The target is the RNA polymerase subunit sigma from Amycolatopsis.

Target sequence: METAEKLCVHPSETCGAAVADAVAGDPAAIDRLIAAVRPSVVRYCRARIGKHGDGFGPADEVAQEVCISVLTALPTRRDDGSFRAFVYEIAHQRVGEAVGAGDGLGAFVRELPEIEREVVVLRVAVGLSAEQTAEAMGSTLSAVRQIQHRAMKHLRG

Starting binder sequence: MKTLEEFRKLFREMEKGWNLEELVTNLLDLKDYYEEMDDGDDEEEVKEMMSRTKKAIKKILNS

Modelled complex:
């Protein structure tokens, strides 16, 4: 049995139940949802934004903004969509607005095409499986594996 | 696809010191191997290899 996934989209619908209660305004459900989502969002933001002179402060601020945005957008989220994809899209957008600064996985992922960089970040920093990465990006397992293969060629050579 | 014995050899070389590129590409290979392996055989050994590789990456990124 796999433990809870890093972006808090577990096939067992645990996040789904918390999402419904949080939309209804239950403070405990909101706390549980954020506790489940925040670690993955922090890892993503730190990987994309990186350290600045005062450590991870700027990345962690963006991560907090992502968590707030998730809660704010939650009532308008479509029921039939992946919650992992929903969280990823918000995180990706917020980081894109901030990224003019540093780079967390170092220079080598910075040179990758954007789609390859995202696969590497999700697989390495966030810790998603290939299937979970496909889910987050709205792609297929086959496409993720091909993108990863190209990324590995670029990183090796 | 690398075999488990090939991963074992690479992992022993990792203790001599690897750069970030080597660590990331080997972690991705290990994760792919893990996701396709059957339960129970060498699962814990592969998990340990991944865990130590992740720690090495984290140390470089945090230093």

Every structure and binding verdict here comes from computation rather than experiment.

## Variant 1: E21R, E35D and E36M

The first variant combines E21R, E35D and E36M, and its predicted binding is weaker than that of the starting design, which remains the template for further edits.

All three glutamates lie on the binder's second helix. Glu21 rests against target Leu155 and Arg156 and hydrogen-bonds to the Arg156 backbone, while Glu35 and Glu36 form salt bridges with target Arg123 and Arg145, respectively. The variant has no reliably modelled pose. Removing negative charge and adding positive charge plausibly suits these arginines poorly, but no single edit can be blamed.

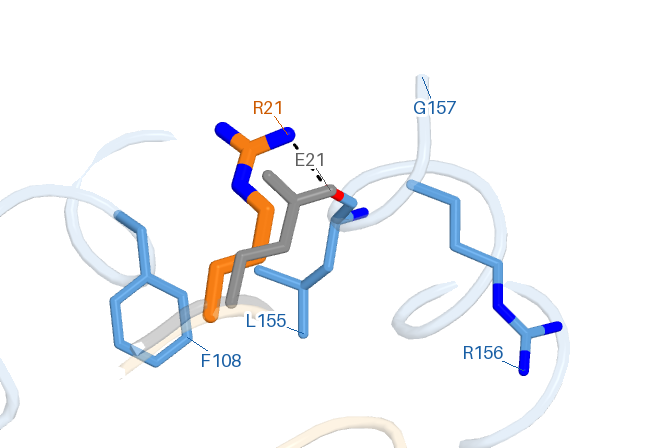
E21R is shown near target Phe108, Leu155 and Arg156, with the old side chain in gray, the new one in orange and target residues in blue. Dashes in these pictures mark polar contacts in a single prediction; only those that persist from model to model count as bonds in the text.

## Variant 2: E35H

This variant carries E35H, and the computed verdict is that it destabilizes binding.

Besides pairing with target Arg123, binder Glu35 touches Ser129 and hydrogen-bonds to the backbone of Ala130. A carboxylate can satisfy an arginine and a backbone amide at once, which a mostly neutral histidine ring is unlikely to manage. The variant's placement is uncertain, so this explanation is an inference.

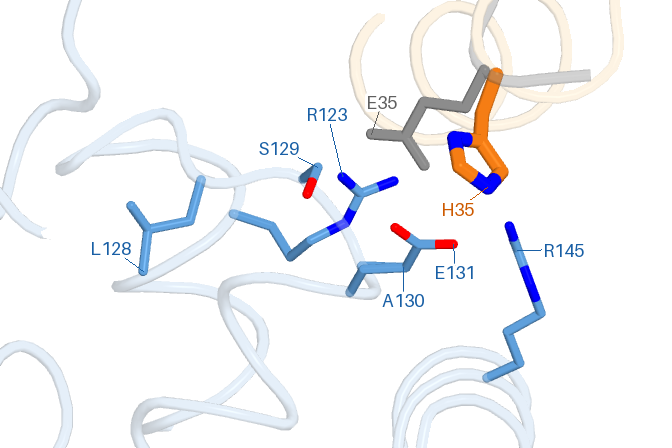
E35H is laid onto the template's pose beside target Arg123, Ser129 and Ala130.

## Variant 3: L20D, L27R and N62L

Introduced together, L20D, L27R and N62L are a predicted setback for binding.

On the binder's second helix, Leu20 covers target Phe108 and Leu27 meets target Val124. Asn62, on the third helix, only grazes target Lys51 and Phe56. No dependable pose emerges after the edits. Placing charges against nonpolar side chains could be costly, although the contributions of the three edits cannot be separated.

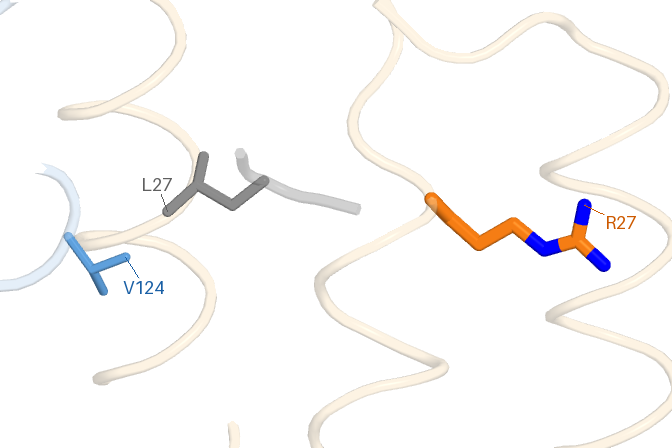
L27R is superimposed on the template's pose next to target Val124.

## Variant 4: L20E

With L20E, binding is predicted to be on par with the template's, and the edit is not kept.

Binder Glu20 still lies against target Phe108, as the leucine does, while neighbouring Glu21 loses its contacts with target Leu155 and Arg156. Glutamate's methylene groups may supply enough nonpolar surface while its charge stays in water. Position 20 can therefore accommodate at least this acidic side chain.

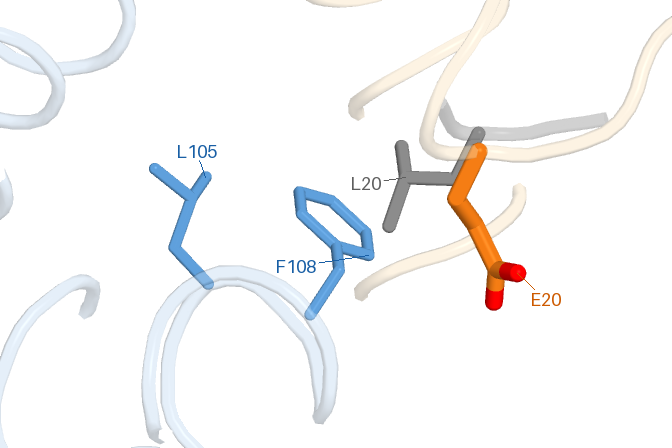
L20E is shown with target Leu105 and Phe108.

## Variant 5: L61F

The edit here is L61F, and the modelled effect on binding is neutral, so the template keeps its leucine.

Position 61 sits on the binder's third helix, where both leucine and phenylalanine lean on target Gly104 and Leu105. The ring fits but finds no new partner, which may explain why extra bulk brings no gain. Binder Glu21 again lets go of target Arg156, with no evident net cost.

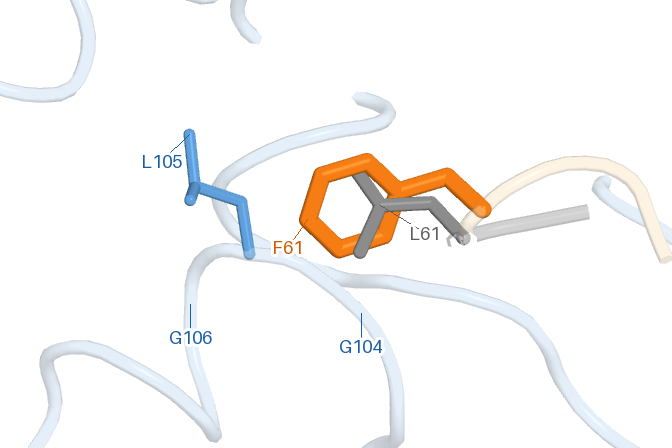
L61F is shown against target Gly104 and Leu105.

## Variant 6: E36D

In this binder, E36D is a neutral change for predicted binding and is not carried forward.

Aspartate is one methylene shorter than glutamate, yet binder Asp36 preserves the salt bridge with target Arg145. The long, flexible arginine can probably adjust to either acid, suggesting that exact reach matters little here.

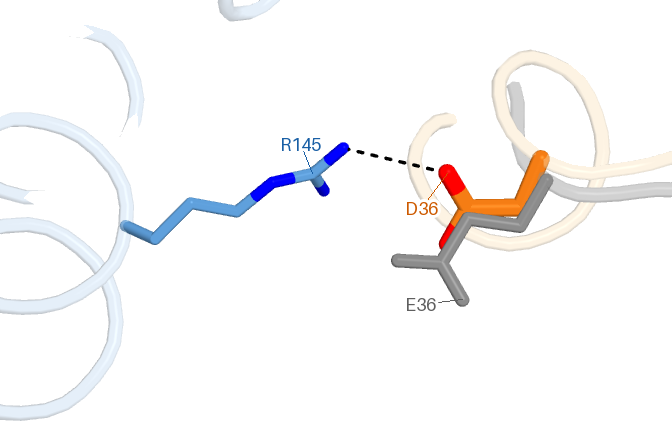
E36D is shown facing target Arg145.

## Variant 7: L28T

The L28T variant is expected to bind more weakly than the template.

Binder Leu28 sits in the middle of the interface, surrounded by target Val124, Met152, Arg123 and Gln148. With threonine, the complex cannot be modelled with confidence. The shorter side chain would probably leave this site underfilled and bring a hydroxyl into a spot suited to hydrocarbon.

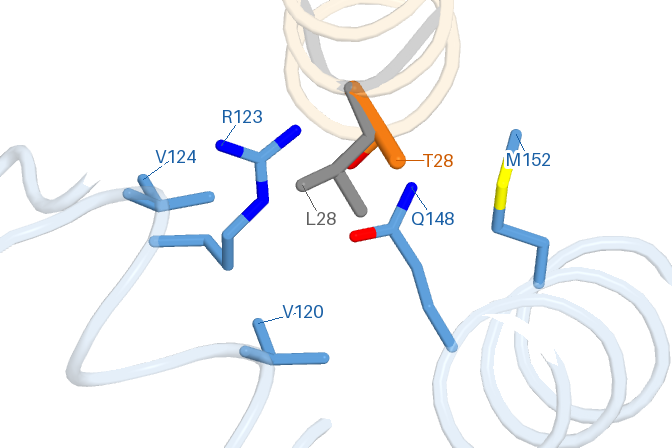
L28T is laid onto the template's pose among target Arg123, Val124, Gln148 and Met152.

## Variant 8: V24L

This variant carries V24L, which is computed to destabilize binding in the present template.

Binder Val24, a helical turn before Leu28, touches target Phe108. Leucine retains the nonpolar character and extends farther, but this variant yields no trustworthy pose. The contacts therefore do not explain the loss.

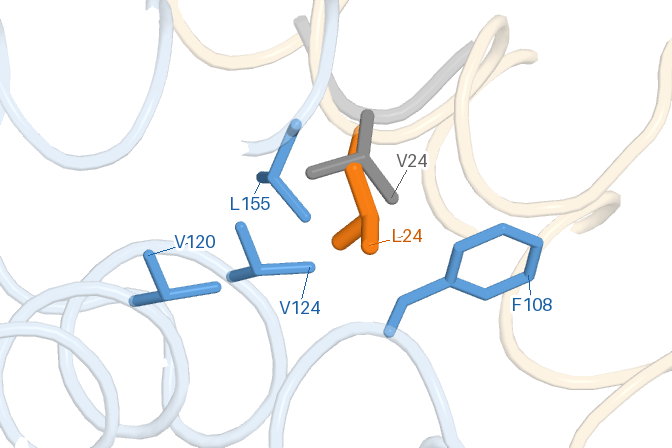
V24L is shown with target Phe108, Val120, Val124 and Leu155.

## Variant 9: T25V

Introducing T25V gives a large predicted improvement in binding, and this variant becomes the template.

Binder Thr25 nestles against target Met152, Leu155 and Arg156, and Val25 keeps the same partners. The two side chains have nearly the same shape, but valine has a methyl where threonine has a hydroxyl. The likely benefit is that a polar group no longer has to shed water to sit on a greasy surface. The gain comes even though binder Glu21 loses its hydrogen bond and packing with target Arg156.

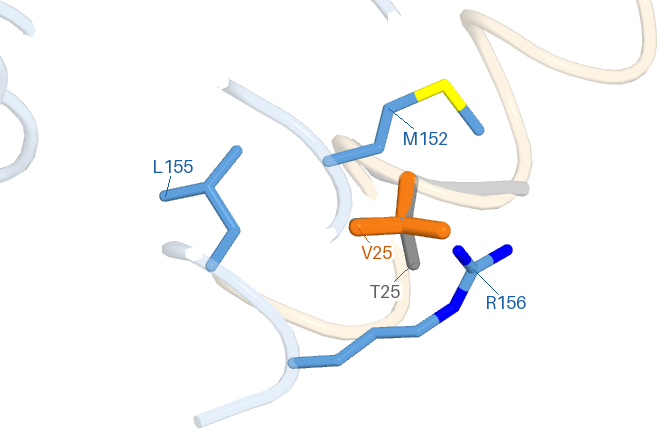
T25V is shown against target Met152, Leu155 and Arg156.

## Variant 10: E36R

With E36R, modelled binding is weaker than that of the new template.

The salt bridge from binder Glu36 to target Arg145 gives way to two positive side chains close together. Exchanging an attraction for a repulsion is the probable cause.

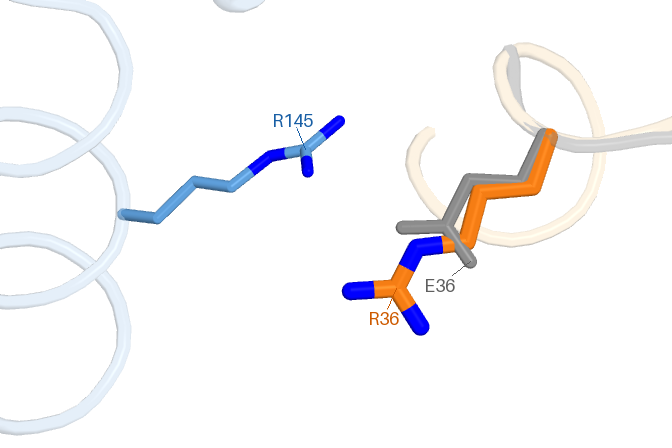
E36R is shown near target Arg145.

## Variant 11: E36Q

The edit is E36Q, and the prediction is that it destabilizes binding.

Glutamine matches glutamate in size but has no charge, and binder Gln36 only brushes target Arg145. Since aspartate is tolerated while glutamine and arginine are not, the position appears to need negative charge itself. Merely avoiding repulsion is not enough.

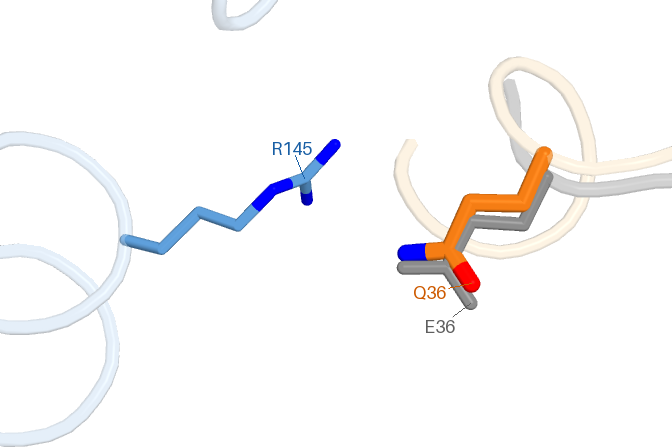
E36Q is shown beside target Arg145.

## Variant 12: V25M

Placed in the template, V25M is an expected setback for binding.

Binder Met25 still touches target Leu155 and Arg156 but loses the contact that valine makes with Met152. The salt bridge between binder Asp29 and target Arg156 also disappears. Being nonpolar is apparently insufficient here: a compact, branched side chain seems to fit, whereas a long one may disturb the neighbouring charge pair.

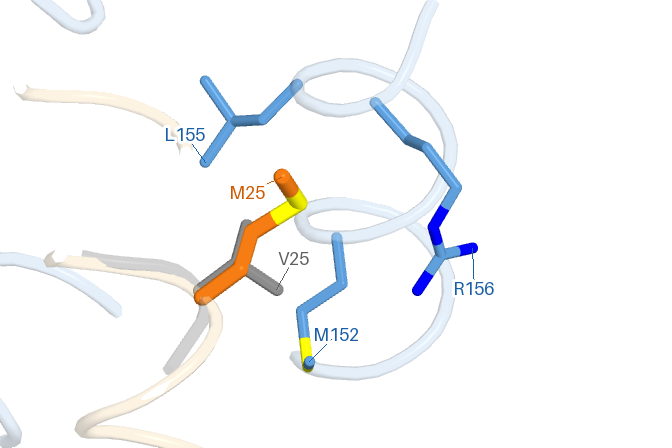
V25M is shown with target Met152, Leu155 and Arg156.

## Variant 13: L27W

The L27W variant is predicted to bind far more weakly than the template.

Binder Leu27 makes an aliphatic contact with target Val124. Tryptophan's rigid double ring may be too large to take its place without pushing the helix away. With no credible pose for the variant, crowding remains only a possible explanation.

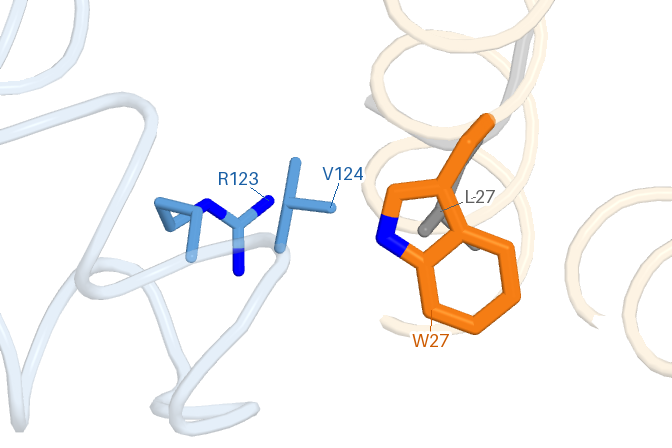
L27W is shown near target Arg123 and Val124.

## Variant 14: L27M, K31I and L61N

This variant combines L27M, K31I and L61N, and the computed result is destabilizing for binding.

Binder Met27 retains the contact with target Val124. Ile31 lies against target Arg123 without the like charge of Lys31. Asn61 trades leucine's packing on target Gly104 and Leu105 for a hydrogen bond to the Leu105 backbone.

Elsewhere, binder Leu28 loses touch with target Arg123, and binder Glu35 parts from target Ser129 and Ala130. These losses may outweigh the relieved repulsion and the new hydrogen bond, but they cannot be assigned to one edit.

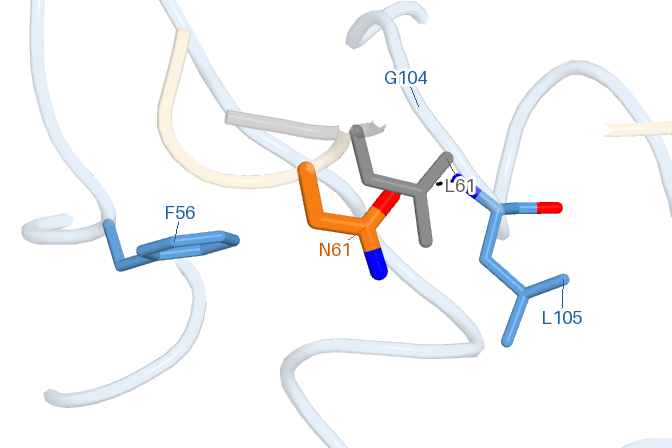
L61N is shown with target Phe56, Gly104 and Leu105.

## Variant 15: D29E

Adding D29E is a large improvement for predicted binding, and the variant takes over as the template, with Val25 retained.

Binder position 29 forms a salt bridge with target Arg156 both before and after, so the contacts alone do not explain the gain. Glutamate's extra methylene may allow better geometry, and glutamate also favors a helix more than aspartate does. The two acids are interchangeable at position 36, so this preference has to be judged site by site.

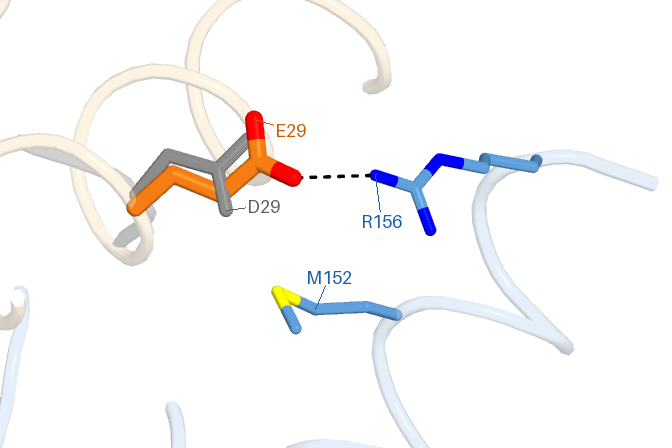
D29E is shown with target Met152 and Arg156.

## Variant 16: E21L, E29M and K31P

With E21L, E29M and K31P together, modelled binding falls far below the template's.

In the template, binder Glu21 rests on target Phe108 and Leu155, Glu29 pairs with target Arg156, and Lys31 lies along target Arg123. The variant has no reliable pose. Methionine cannot form the salt bridge, and proline, lacking a backbone amide hydrogen, could kink the main binding helix. Either might contribute, and the effect of Leu21 is unknown.

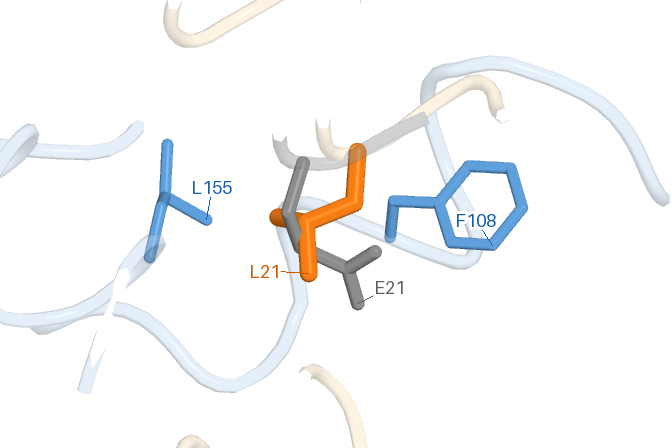
E21L is shown near target Phe108 and Leu155.

## Variant 17: V24L, N26H and K59E

The edits are V24L, N26H and K59E, and the prediction is that they stabilize binding. All three enter the template.

Where binder Val24 touches target Phe108, Leu24 reaches Leu105, Val124 and Leu155 as well. Binder positions 26 and 59, on the second and third helices, make no persistent target contact before or after.

Fuller nonpolar packing is an appealing explanation, yet V24L alone is unfavorable in the starting design. Leucine may depend on Val25 and Glu29, or His26 and Glu59 may help indirectly, so the credit belongs to the combination.

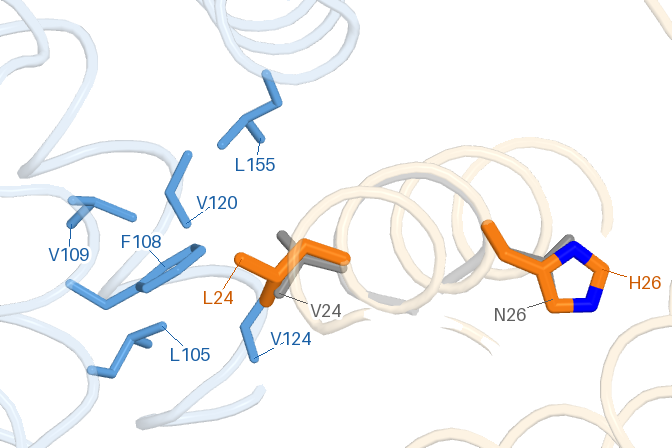
V24L and N26H are shown with target residues including Leu105, Phe108, Val124 and Leu155.

## Variant 18: K54R

In this binder, K54R is a neutral change for computed binding, and the template keeps Lys54.

Position 54 lies on the binder's third helix, and neither side chain holds a lasting contact with the target. Preserving the charge at such a site would be expected to change little.

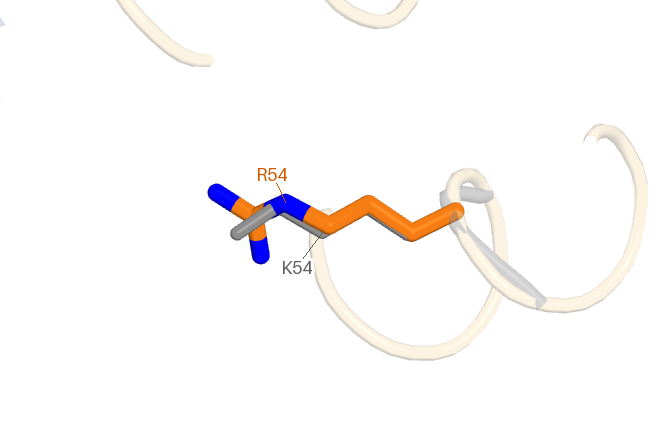
K54R is shown with no target residue close enough to draw.

## The final design and what the target favors

The best design overall is variant 17, which carries V24L, T25V, N26H, D29E and K59E. It has a confidently modelled interface and is predicted to bind far better than the starting design.

Final sequence: MKTLEEFRKLFREMEKGWNLEELLVHLLELKDYYEEMDDGDDEEEVKEMMSRTKKAIKEILNS

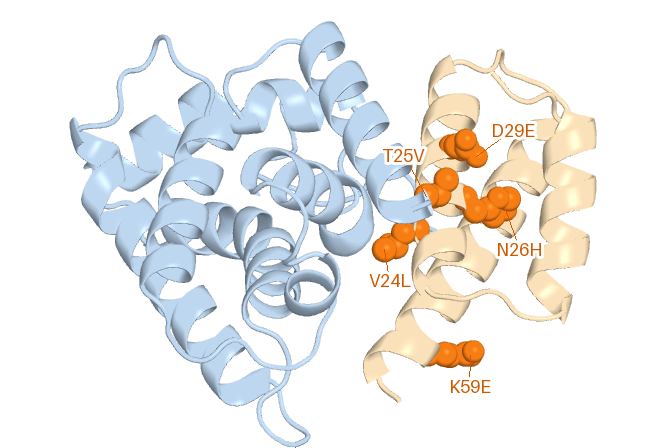
The final complex shows the target in pale blue, the binder in pale orange and the side chains that differ from the start as orange spheres.

The predictions favor a binder helix with a closely fitted aliphatic stripe. Binder Leu24, Val25, Leu27 and Leu28 cover the target patch formed by Leu105, Phe108, Val124, Met152 and Leu155. Position 25 does best with compact valine, positions 27 and 28 with their leucines, and leucine at 24 is supported only alongside the other retained edits. Binder positions 20 and 61 are more forgiving, accepting glutamate and phenylalanine, respectively.

Around this stripe, the models favor acids facing the target's arginines. Binder Glu29 pairs with Arg156, Asp32 and Glu35 with Arg123, and either acid at position 36 with Arg145. Binder Asp32 also hydrogen-bonds to target Gln148, and Glu35 to the backbone of target Ala130.

The predictions argue against removing or reversing the binder's negative charge at 35 or 36, placing threonine at 25 or 28, and using oversized side chains at 25 or 27. Proline within the binding helix is best avoided on general chemical grounds.